# Stepwise substitutions in a minibinder against leucine-responsive regulatory protein

Target, leucine-responsive regulatory protein: MDTQTAGPLFNLTEKDRQLLGLLQANAREPTASLARKLEVSRSSVQERITRLEKAGVITGYSVRIDQNRLQQTINCFTMTSCTNKSYTDVMTSLRKMDSVQAVYAVSGESDFIIHLATPTLSELNAELTRINMIKGVAHTASHIVMETKFSRKLTV

Starting binder: MSSEWEFEVREFRSTDSDEFLRELEKAYEELKKALASGEVKNAIIIWIMRGGTWEMIVRILRRRR

The predicted pose of the binder on its target:
């Protein structure tokens, strides 16, 4: 997985931009409907989709799921300070933990911010204990998400 | 922020992981409920692990009674 960099910048036409927005709203929208809204042919819609996929602008498709209907998820952002600045052992261990959603190298007093997601506080405690036992981790300070005030998806 | 709200800070420290987790769970559930009801406007729980010590700092903006 690339770190922070993506592929080269891509020049989007206005129709391509509109298409991406429609697909972000409903990835299952029929080609005929997309063509009608974009005022292009159905074949043009398909050609644009194929081109955007091949260029890596569209990286995949997914579903939006209300996780609270499946199980509760507790999110936590953990500021992590390390004694060993090579970070090799820490990164190797964190990559193996399914509860770790993301790791950010940051400026400031902490070396990393770790995004953890677990179903319960007990499991979160177990995962944080495991992180604190990793060779090179000095201490952690975890901020539990009490409430999501808002969440924004990037749109085109 | 109106004078209807007061700021509260709680701290808890333990060397017993099970005791700490019970207090954390208690605070978490209390504050989730209070946020939902509007009794609490904002709550922050900071959970620190350092050398065999567990420390919790809770900052609460609560409706004045």
């Amino acid at each position: 997985m690339d770190t922070q960099t993506a592929g080269p910048l891509f020049n989007l036409t206005e129709k391509d931009r509109q298409l991406l927005g429609l697909l972000q709203a409903n990835a299952r929208e029929p080609t005929a409907s997309l063509a009608r809204k974009l005022e292009v042919s159905r074949s043009s819609v398909q050609e644009r989709i194929t081109r955007l996929e091949k260029a890596g602008v569209i990286t995949g498709y997914s579903v939006r799921i209300d996780q609270n209907r499946l199980q509760q998820t507790i999110n936590c952002f953990t500021m992590t300070s390390c004694t060993n600045k090579s970070y090799t052992d820490v990164m190797t261990s964190l990559r193996k933990m399914d509860s770790v959603q993301a790791v950010y190298a940051v400026s400031g007093e902490s070396d990393f911010i770790i995004h953890l997601a677990t179903p319960t506080l007990s499991e979160l405690n177990a995962e944080l204990t495991r992180i604190n036992m990793i060779k090179g981790v000095a201490h952690t300070a975890s901020h539990i998400v009490m409430e999501t005030k808002f969440s924004r998806k990037l749109t085109v | 922020m109106s004078s209807e709200w007061e700021f509260e800070v709680r701290e808890f420290r333990s060397t017993d992981s099970d005791e700490f987790l019970r207090e954390l769970e208690k605070a978490y559930e209390e504050l989730k409920k209070a946020l939902a009801s509007g009794e609490v406007k904002n709550a922050i729980i900071i959970w620190i692990m350092r050398g065999g010590t567990w420390e919790m700092i809770v900052r609460i903006l609560r409706r004045r009674r």

All structures and binding changes described here were predicted by a computational model, and none was observed experimentally.

## Step 1: S17N and R50K

With S17N and R50K, the binder was predicted to bind better than the starting design. In its helix, S17 had only grazed target N125, whereas the longer N17 formed a hydrogen bond with it. On the binder's second strand, K50 kept the positive charge and lay against target H139 as arginine had. The new hydrogen bond was a plausible source of the gain, although neither substitution was tested alone. This design became the template, the best design so far and the basis for the next step.

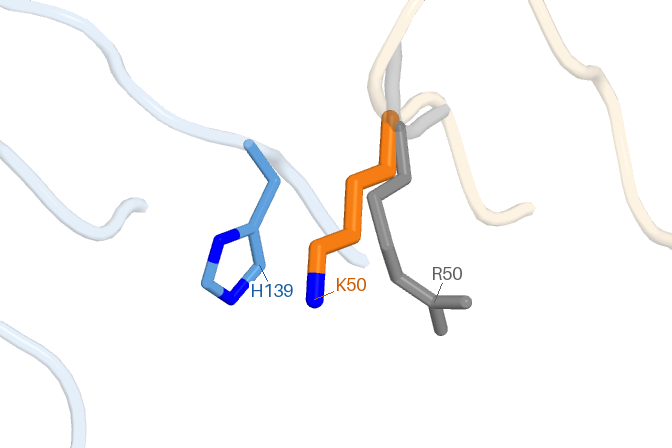
Binder substitution R50K beside target H139, with the old side chain in gray, the new one in orange and the target residue in blue. Throughout, dashed lines are the polar contacts of just the one model drawn; the description keeps to bonds found in a majority of the models.

## Step 2: E25D, L35A and A43L

Together, E25D, L35A and A43L were predicted to destabilize the complex severely. In the template, helix residues E25 and L35 rested on target L121 and M146, respectively, and A43 on the second strand just reached target M146. The variant could not be placed reliably on the target, so its contacts were unknown. Shortening the helix side chains may have removed useful packing. The template was kept.

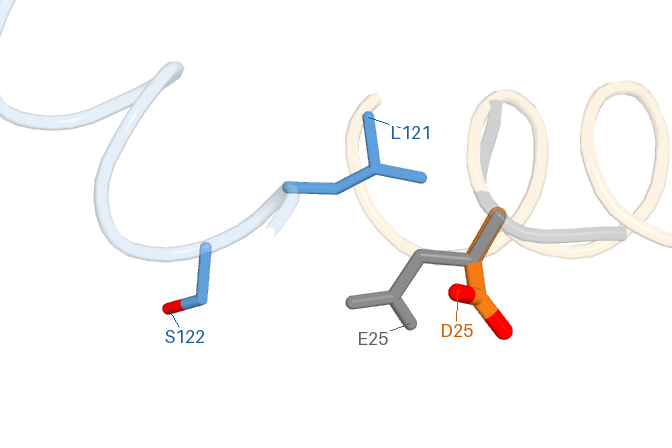
Binder substitution E25D, shown with target L121 and S122.

## Step 3: S2D and K32Q

S2D and K32Q left predicted binding essentially unchanged. Binder position 2, in a loop, had no lasting contact with the target in either form. In the binder helix, Q32 preserved the hydrogen bond from K32 to the backbone of target M146 but lost the packing against that residue. Glutamine can also donate a hydrogen bond, which may have been sufficient here. Neither substitution was carried forward.

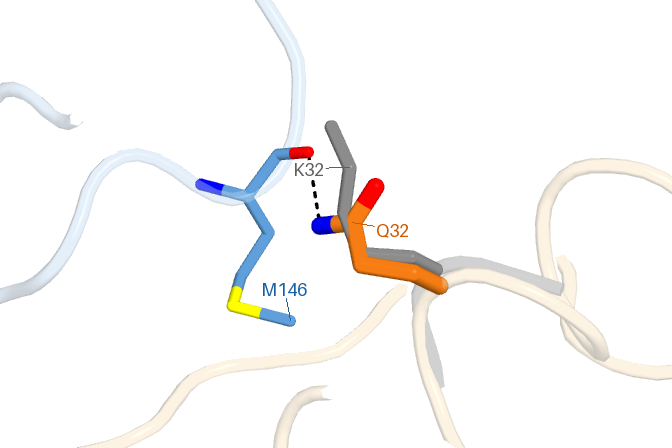
Binder substitution K32Q next to target M146.

## Step 4: K26R, I44G and M56A

The combination of K26R, I44G and M56A was predicted to stabilize the complex. Binder positions 26, in the helix, and 56, on the third strand, made no persistent target contact before or after. On the second strand, I44 had brushed target H143, and G44 brushed target M146 instead. Binder L24 also lost its packing against target I144. These contacts did not explain the improvement. All three substitutions entered the template.

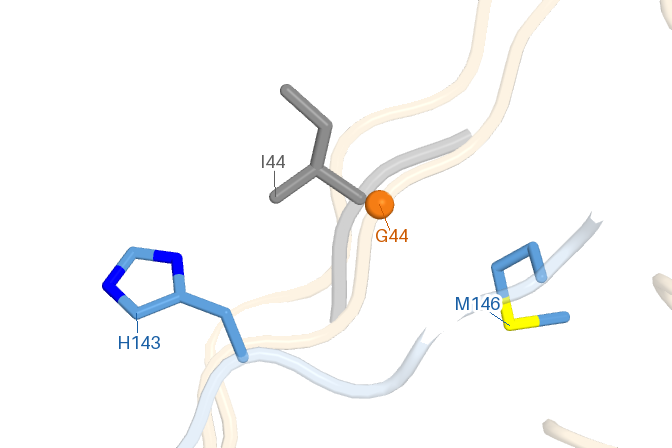
Binder substitution I44G with target H143 and M146.

## Step 5: M49R, K50E and R62K

A variant carrying M49R, K50E and R62K was predicted to bind far worse. On the binder's second strand, M49 had packed against target L128 and N132 and shared a backbone hydrogen bond with target T140; R49 retained only the N132 contact. Binder E50 scarcely reached target H139, and position 62 on the third strand stayed out of the interface. Replacing a nonpolar side chain with a charged one beside a target leucine probably contributed, as may the charge reversal at position 50. The variant was discarded.

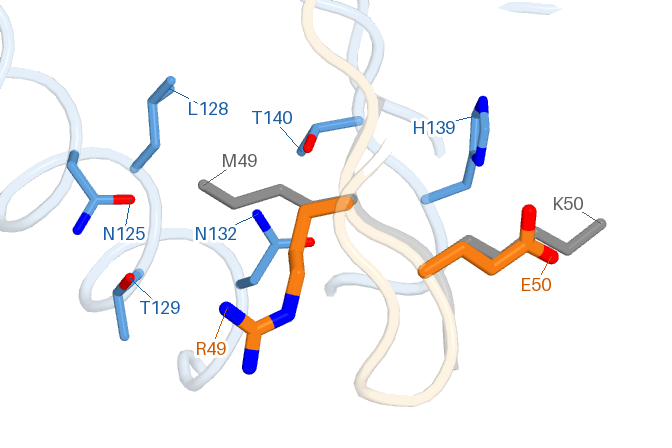
Binder substitutions M49R and K50E among target L128, N132, H139 and T140.

## Step 6: A27I and M49R

Pairing A27I with M49R was predicted to destabilize the complex. Binder helix position 27 did not engage the target as either residue. This time R49 kept the backbone hydrogen bond to target T140 and the contact with target N132, but it again lost target L128. New packing of binder L31 on target M146 did not compensate. The shared loss in both arginine variants suggested that methionine's hydrophobic contact with L128 mattered. The template stood.

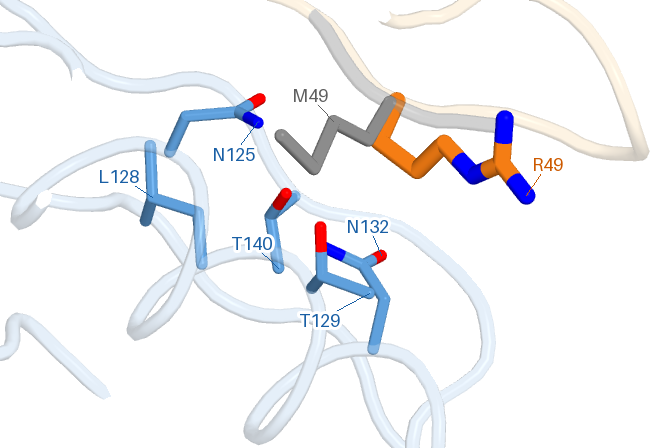
Binder substitution M49R with target L128, N132 and T140.

## Step 7: E25Q, A43G and I45L

Much worse binding was predicted for E25Q, A43G and I45L. Binder Q25 still lay against target L121, and G43, like alanine, was marginal to target M146. On the second strand, L45 kept the backbone hydrogen bond and packing with target I144 but lost isoleucine's contact with target M146. Binder L31 and M49 gained contacts with target M146 and T129, respectively. Glycine and leucine favor strands less than the residues they replaced, so a less stable strand may have added to the lost packing. The substitutions were dropped.

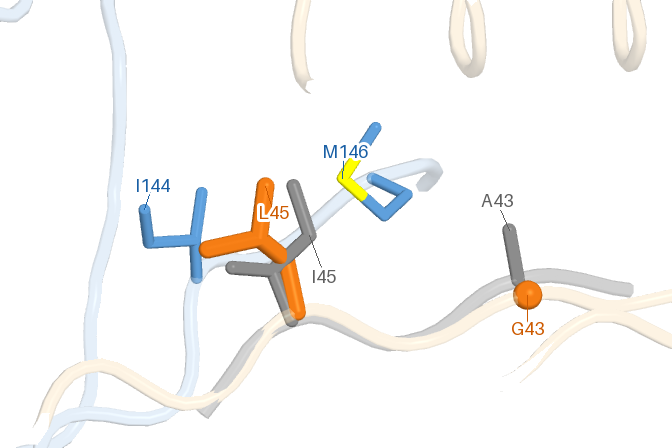
Binder substitutions I45L and A43G beside target I144 and M146.

## Step 8: A43M and K50I

A43M with K50I was predicted to destabilize the complex strongly. Binder M43 packed against target M146, which alanine had hardly reached, and I50 stayed on target H139. Elsewhere, binder L35 lost target M146 and binder M49 lost target L128, while binder W54 gained target L128 and T129. The new contacts may have displaced more useful ones, though the effect of removing the lysine charge could not be separated. The template was unchanged.

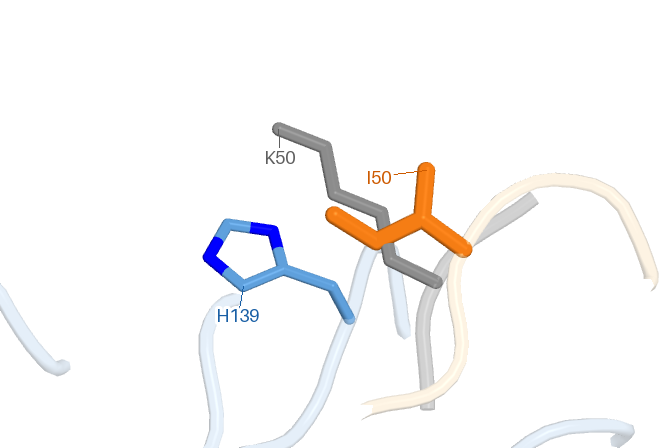
Binder substitution K50I next to target H139.

## Step 9: I46N, I48W and W54N

With I46N, I48W and W54N, the binder was predicted to bind much worse. On its second strand, N46 exchanged packing on target H143 for a hydrogen bond, and W48 sat on target A141 as isoleucine had. Third-strand position 54 remained at the fringe of target N125. Binder W47 lost its packing on target S142, while binder M49 gained target T129. The bulky tryptophan at 48 may have disturbed the paired strands, but the contacts identified no single cause. This variant was set aside.

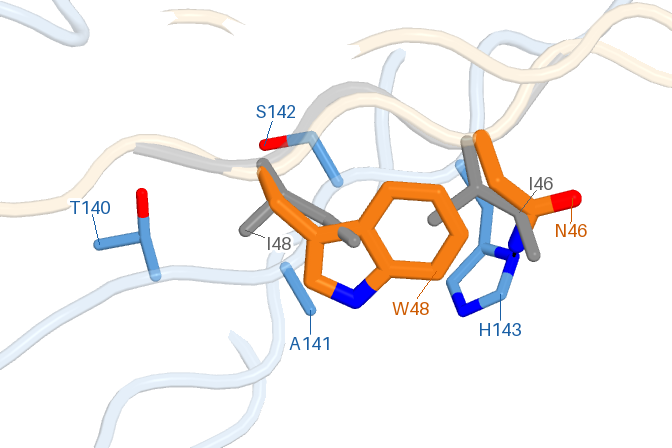
Binder substitutions I46N and I48W along target T140, A141, S142 and H143.

## Step 10: E4D and W54D

Better binding was predicted for E4D and W54D. Binder loop position 4 stayed clear of the interface, and D54 gave up tryptophan's faint contact with target N125. Binder L24 gained packing on target L121, whereas binder W47 ceased to pack on target S142 and I144. Neither aspartate touched the target consistently, so the benefit was presumably indirect. Both substitutions joined the template.

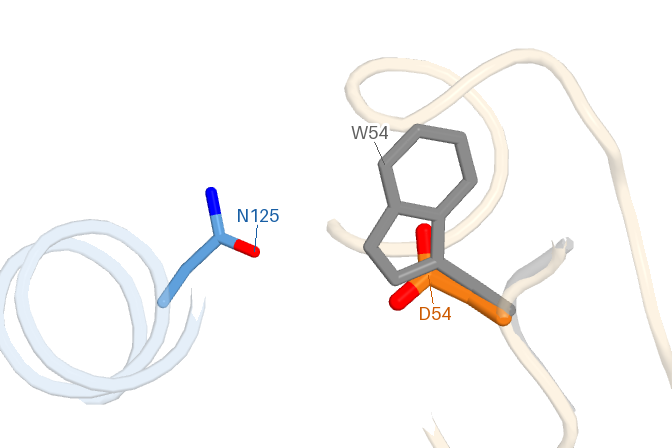
Binder substitution W54D, shown with target N125.

## Step 11: N17Q and N42D

The N17Q and N42D variant was predicted to bind about as well as the template. Binder Q17 kept the hydrogen bond to target N125 and added one to target T129. On the second strand, D42 skimmed target K149 as asparagine had, and binder L35 lost its contact with target E147. Neither added hydrogen bonding nor an acid near a lysine yielded a net gain, perhaps because water competes for such polar groups. The template was retained.

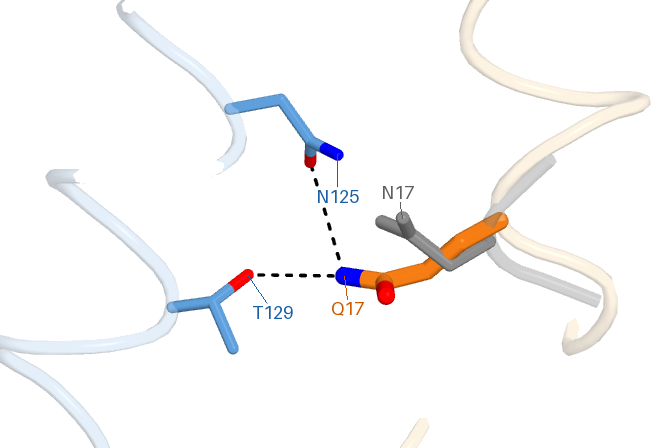
Binder substitution N17Q with target N125 and T129.

## Step 12: L21V and A27I

L21V and A27I were predicted to have little effect on the stability of the complex. In the binder helix, L21 had contacted target L121, S122 and N125, whereas the shorter valine reached only N125. Binder position 27 again lay outside the interface. Leucine's extra reach therefore appeared dispensable, unless A27I offset its loss. Neither substitution was adopted.

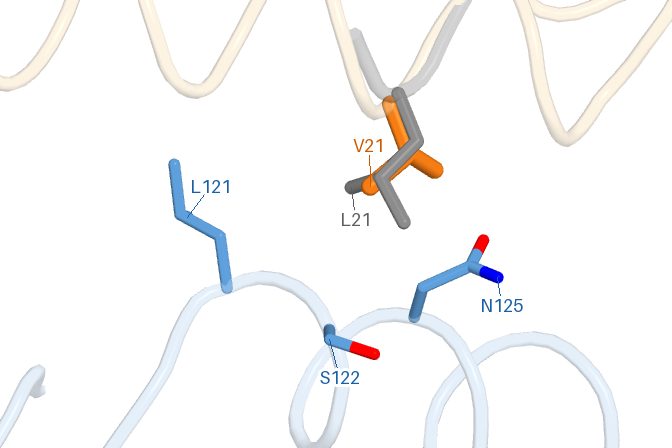
Binder substitution L21V with target L121, S122 and N125.

## Step 13: Y28K and A43R

Introducing Y28K and A43R was predicted to destabilize the complex greatly. In the template helix, Y28 lay against target I74, L121, I144 and M146, while binder A43 sat at the edge of target M146. No dependable binding arrangement emerged for the variant. Losing an aromatic ring and bringing positive charges to this hydrophobic patch was a likely cause, although the substitutions were not separated. The template remained in place.

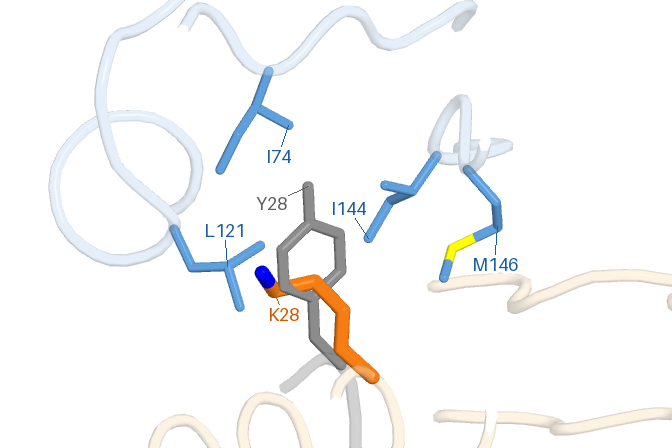
Binder substitution Y28K among target I74, L121, I144 and M146.

## Step 14: Y28A, I46Q and W47H

The design with Y28A, I46Q and W47H was predicted to bind far worse. Binder Y28 had covered the hydrophobic patch, and I46 had rested on target H143. On the second strand, W47 had packed against target L124, N125 and L128 while its backbone bonded to target S142. The variant's position was too uncertain to assign contacts. Shrinking both large aromatic residues probably removed much of the buried nonpolar surface. The design was not taken further.

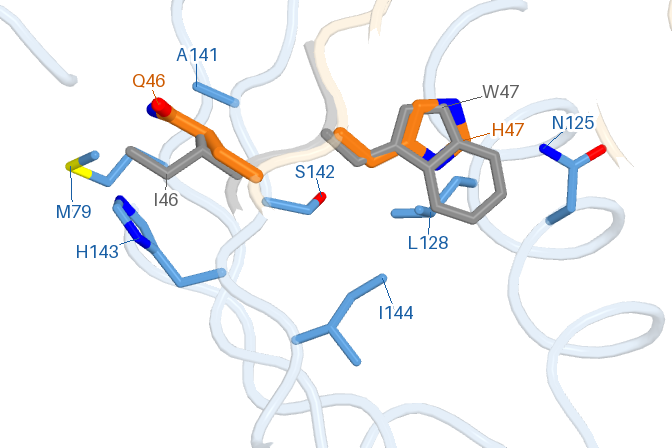
Binder substitutions W47H and I46Q with target N125, L128, S142 and H143.

## Step 15: L35F, A43L and I45M

Worse binding was predicted after L35F, A43L and I45M. Binder F35 kept leucine's contact with target E147 but lost target M146, against which binder L43 now packed. Binder M45 reproduced the backbone hydrogen bond to target I144 and the packing on target I144 and M146. As in step 8, a larger residue at 43 gained M146 while position 35 lost it, suggesting limited room there. The template was kept.

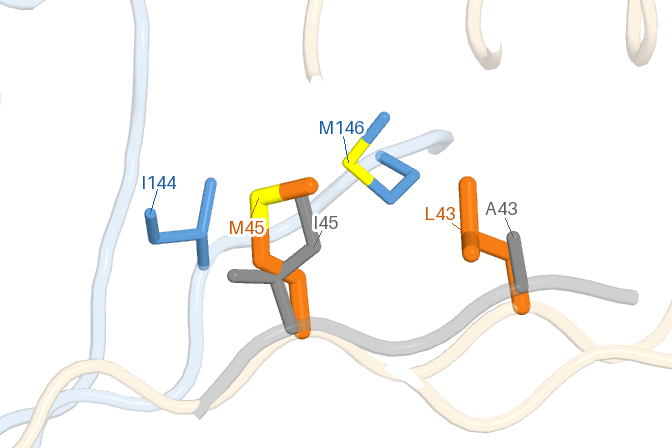
Binder substitutions I45M and A43L beside target I144 and M146.

## Step 16: L31W and N42D

L31W and N42D made no appreciable difference to predicted binding. Despite its size, W31 in the binder helix only grazed target M146, as leucine had. Binder D42 remained peripheral to target K149, and binder L35 lost target E147, as in step 11. Both substituted positions seemed too marginal to add much, and the substitutions were not retained.

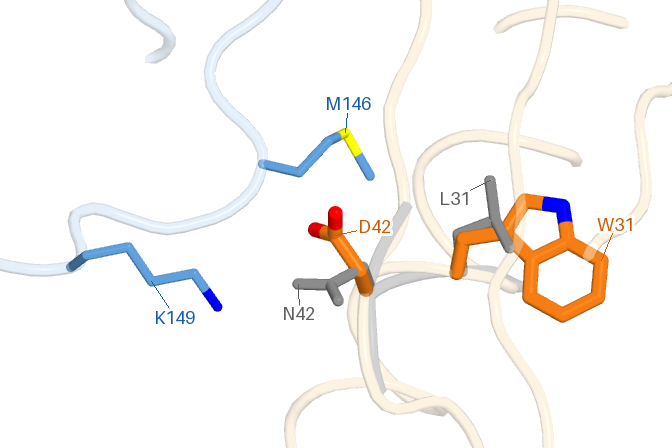
Binder substitutions L31W and N42D with target M146 and K149.

## Step 17: N42Q and I46Q

With N42Q and I46Q, the complex was predicted to be about as stable as before. Binder Q42 lost the faint contact with target K149, and Q46 lay against target H143 as isoleucine had. This tolerance of glutamine suggested that the aromatic substitutions caused most of the loss in step 14. The template did not change.

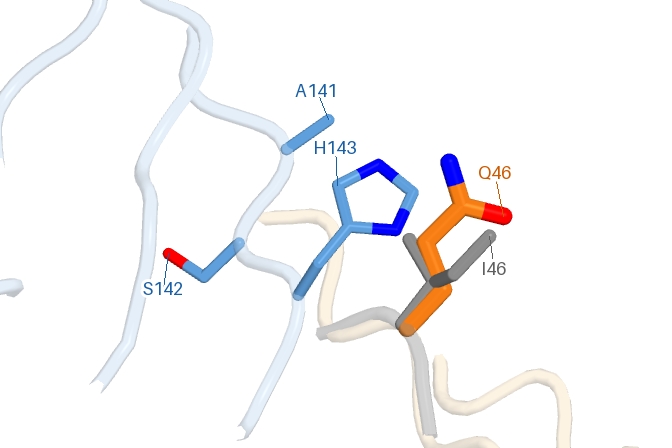
Binder substitution I46Q along target A141, S142 and H143.

## The resulting design

The best design was the template from step 10, which carried E4D, S17N, K26R, I44G, R50K, W54D and M56A. It was predicted to bind far better than the starting binder.

Final binder: MSSDWEFEVREFRSTDNDEFLRELERAYEELKKALASGEVKNAGIIWIMKGGTDEAIVRILRRRR

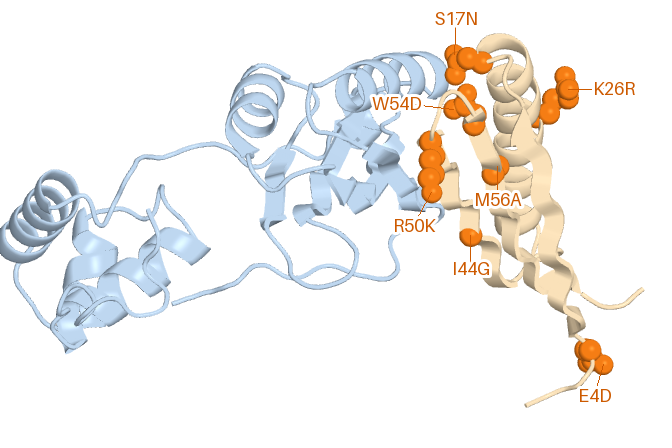
The whole final complex, with the target in pale blue, the binder in pale orange and side chains that differ from the start as orange spheres.

## What the target wants from a binder

The predictions favored a binder strand whose backbone, at positions 45, 47 and 49, paired with target I144, S142 and T140. Its side chains were best kept hydrophobic: isoleucine at 45 against target I144 and M146, tryptophan at 47 against target L124 and L128, and methionine at 49 reaching target L128. Binder I48 and K50 covered target A141 and H139.

From the binder helix, the predictions favored aromatic Y28 on target I74, L121, I144 and M146, supported by binder E25 and L35, with an amide at 17 bonding to target N125. Binder positions 21, 31, 32 and 42 tolerated the replacements tried, and 46 accepted glutamine. Some gains came from positions with little or no target contact.

The predictions disfavored arginine at binder position 49, loss of the aromatic residues at 28 and 47, and every variant that replaced A43 beside target M146. Because substitutions always came in groups, these preferences for individual positions remained inferences.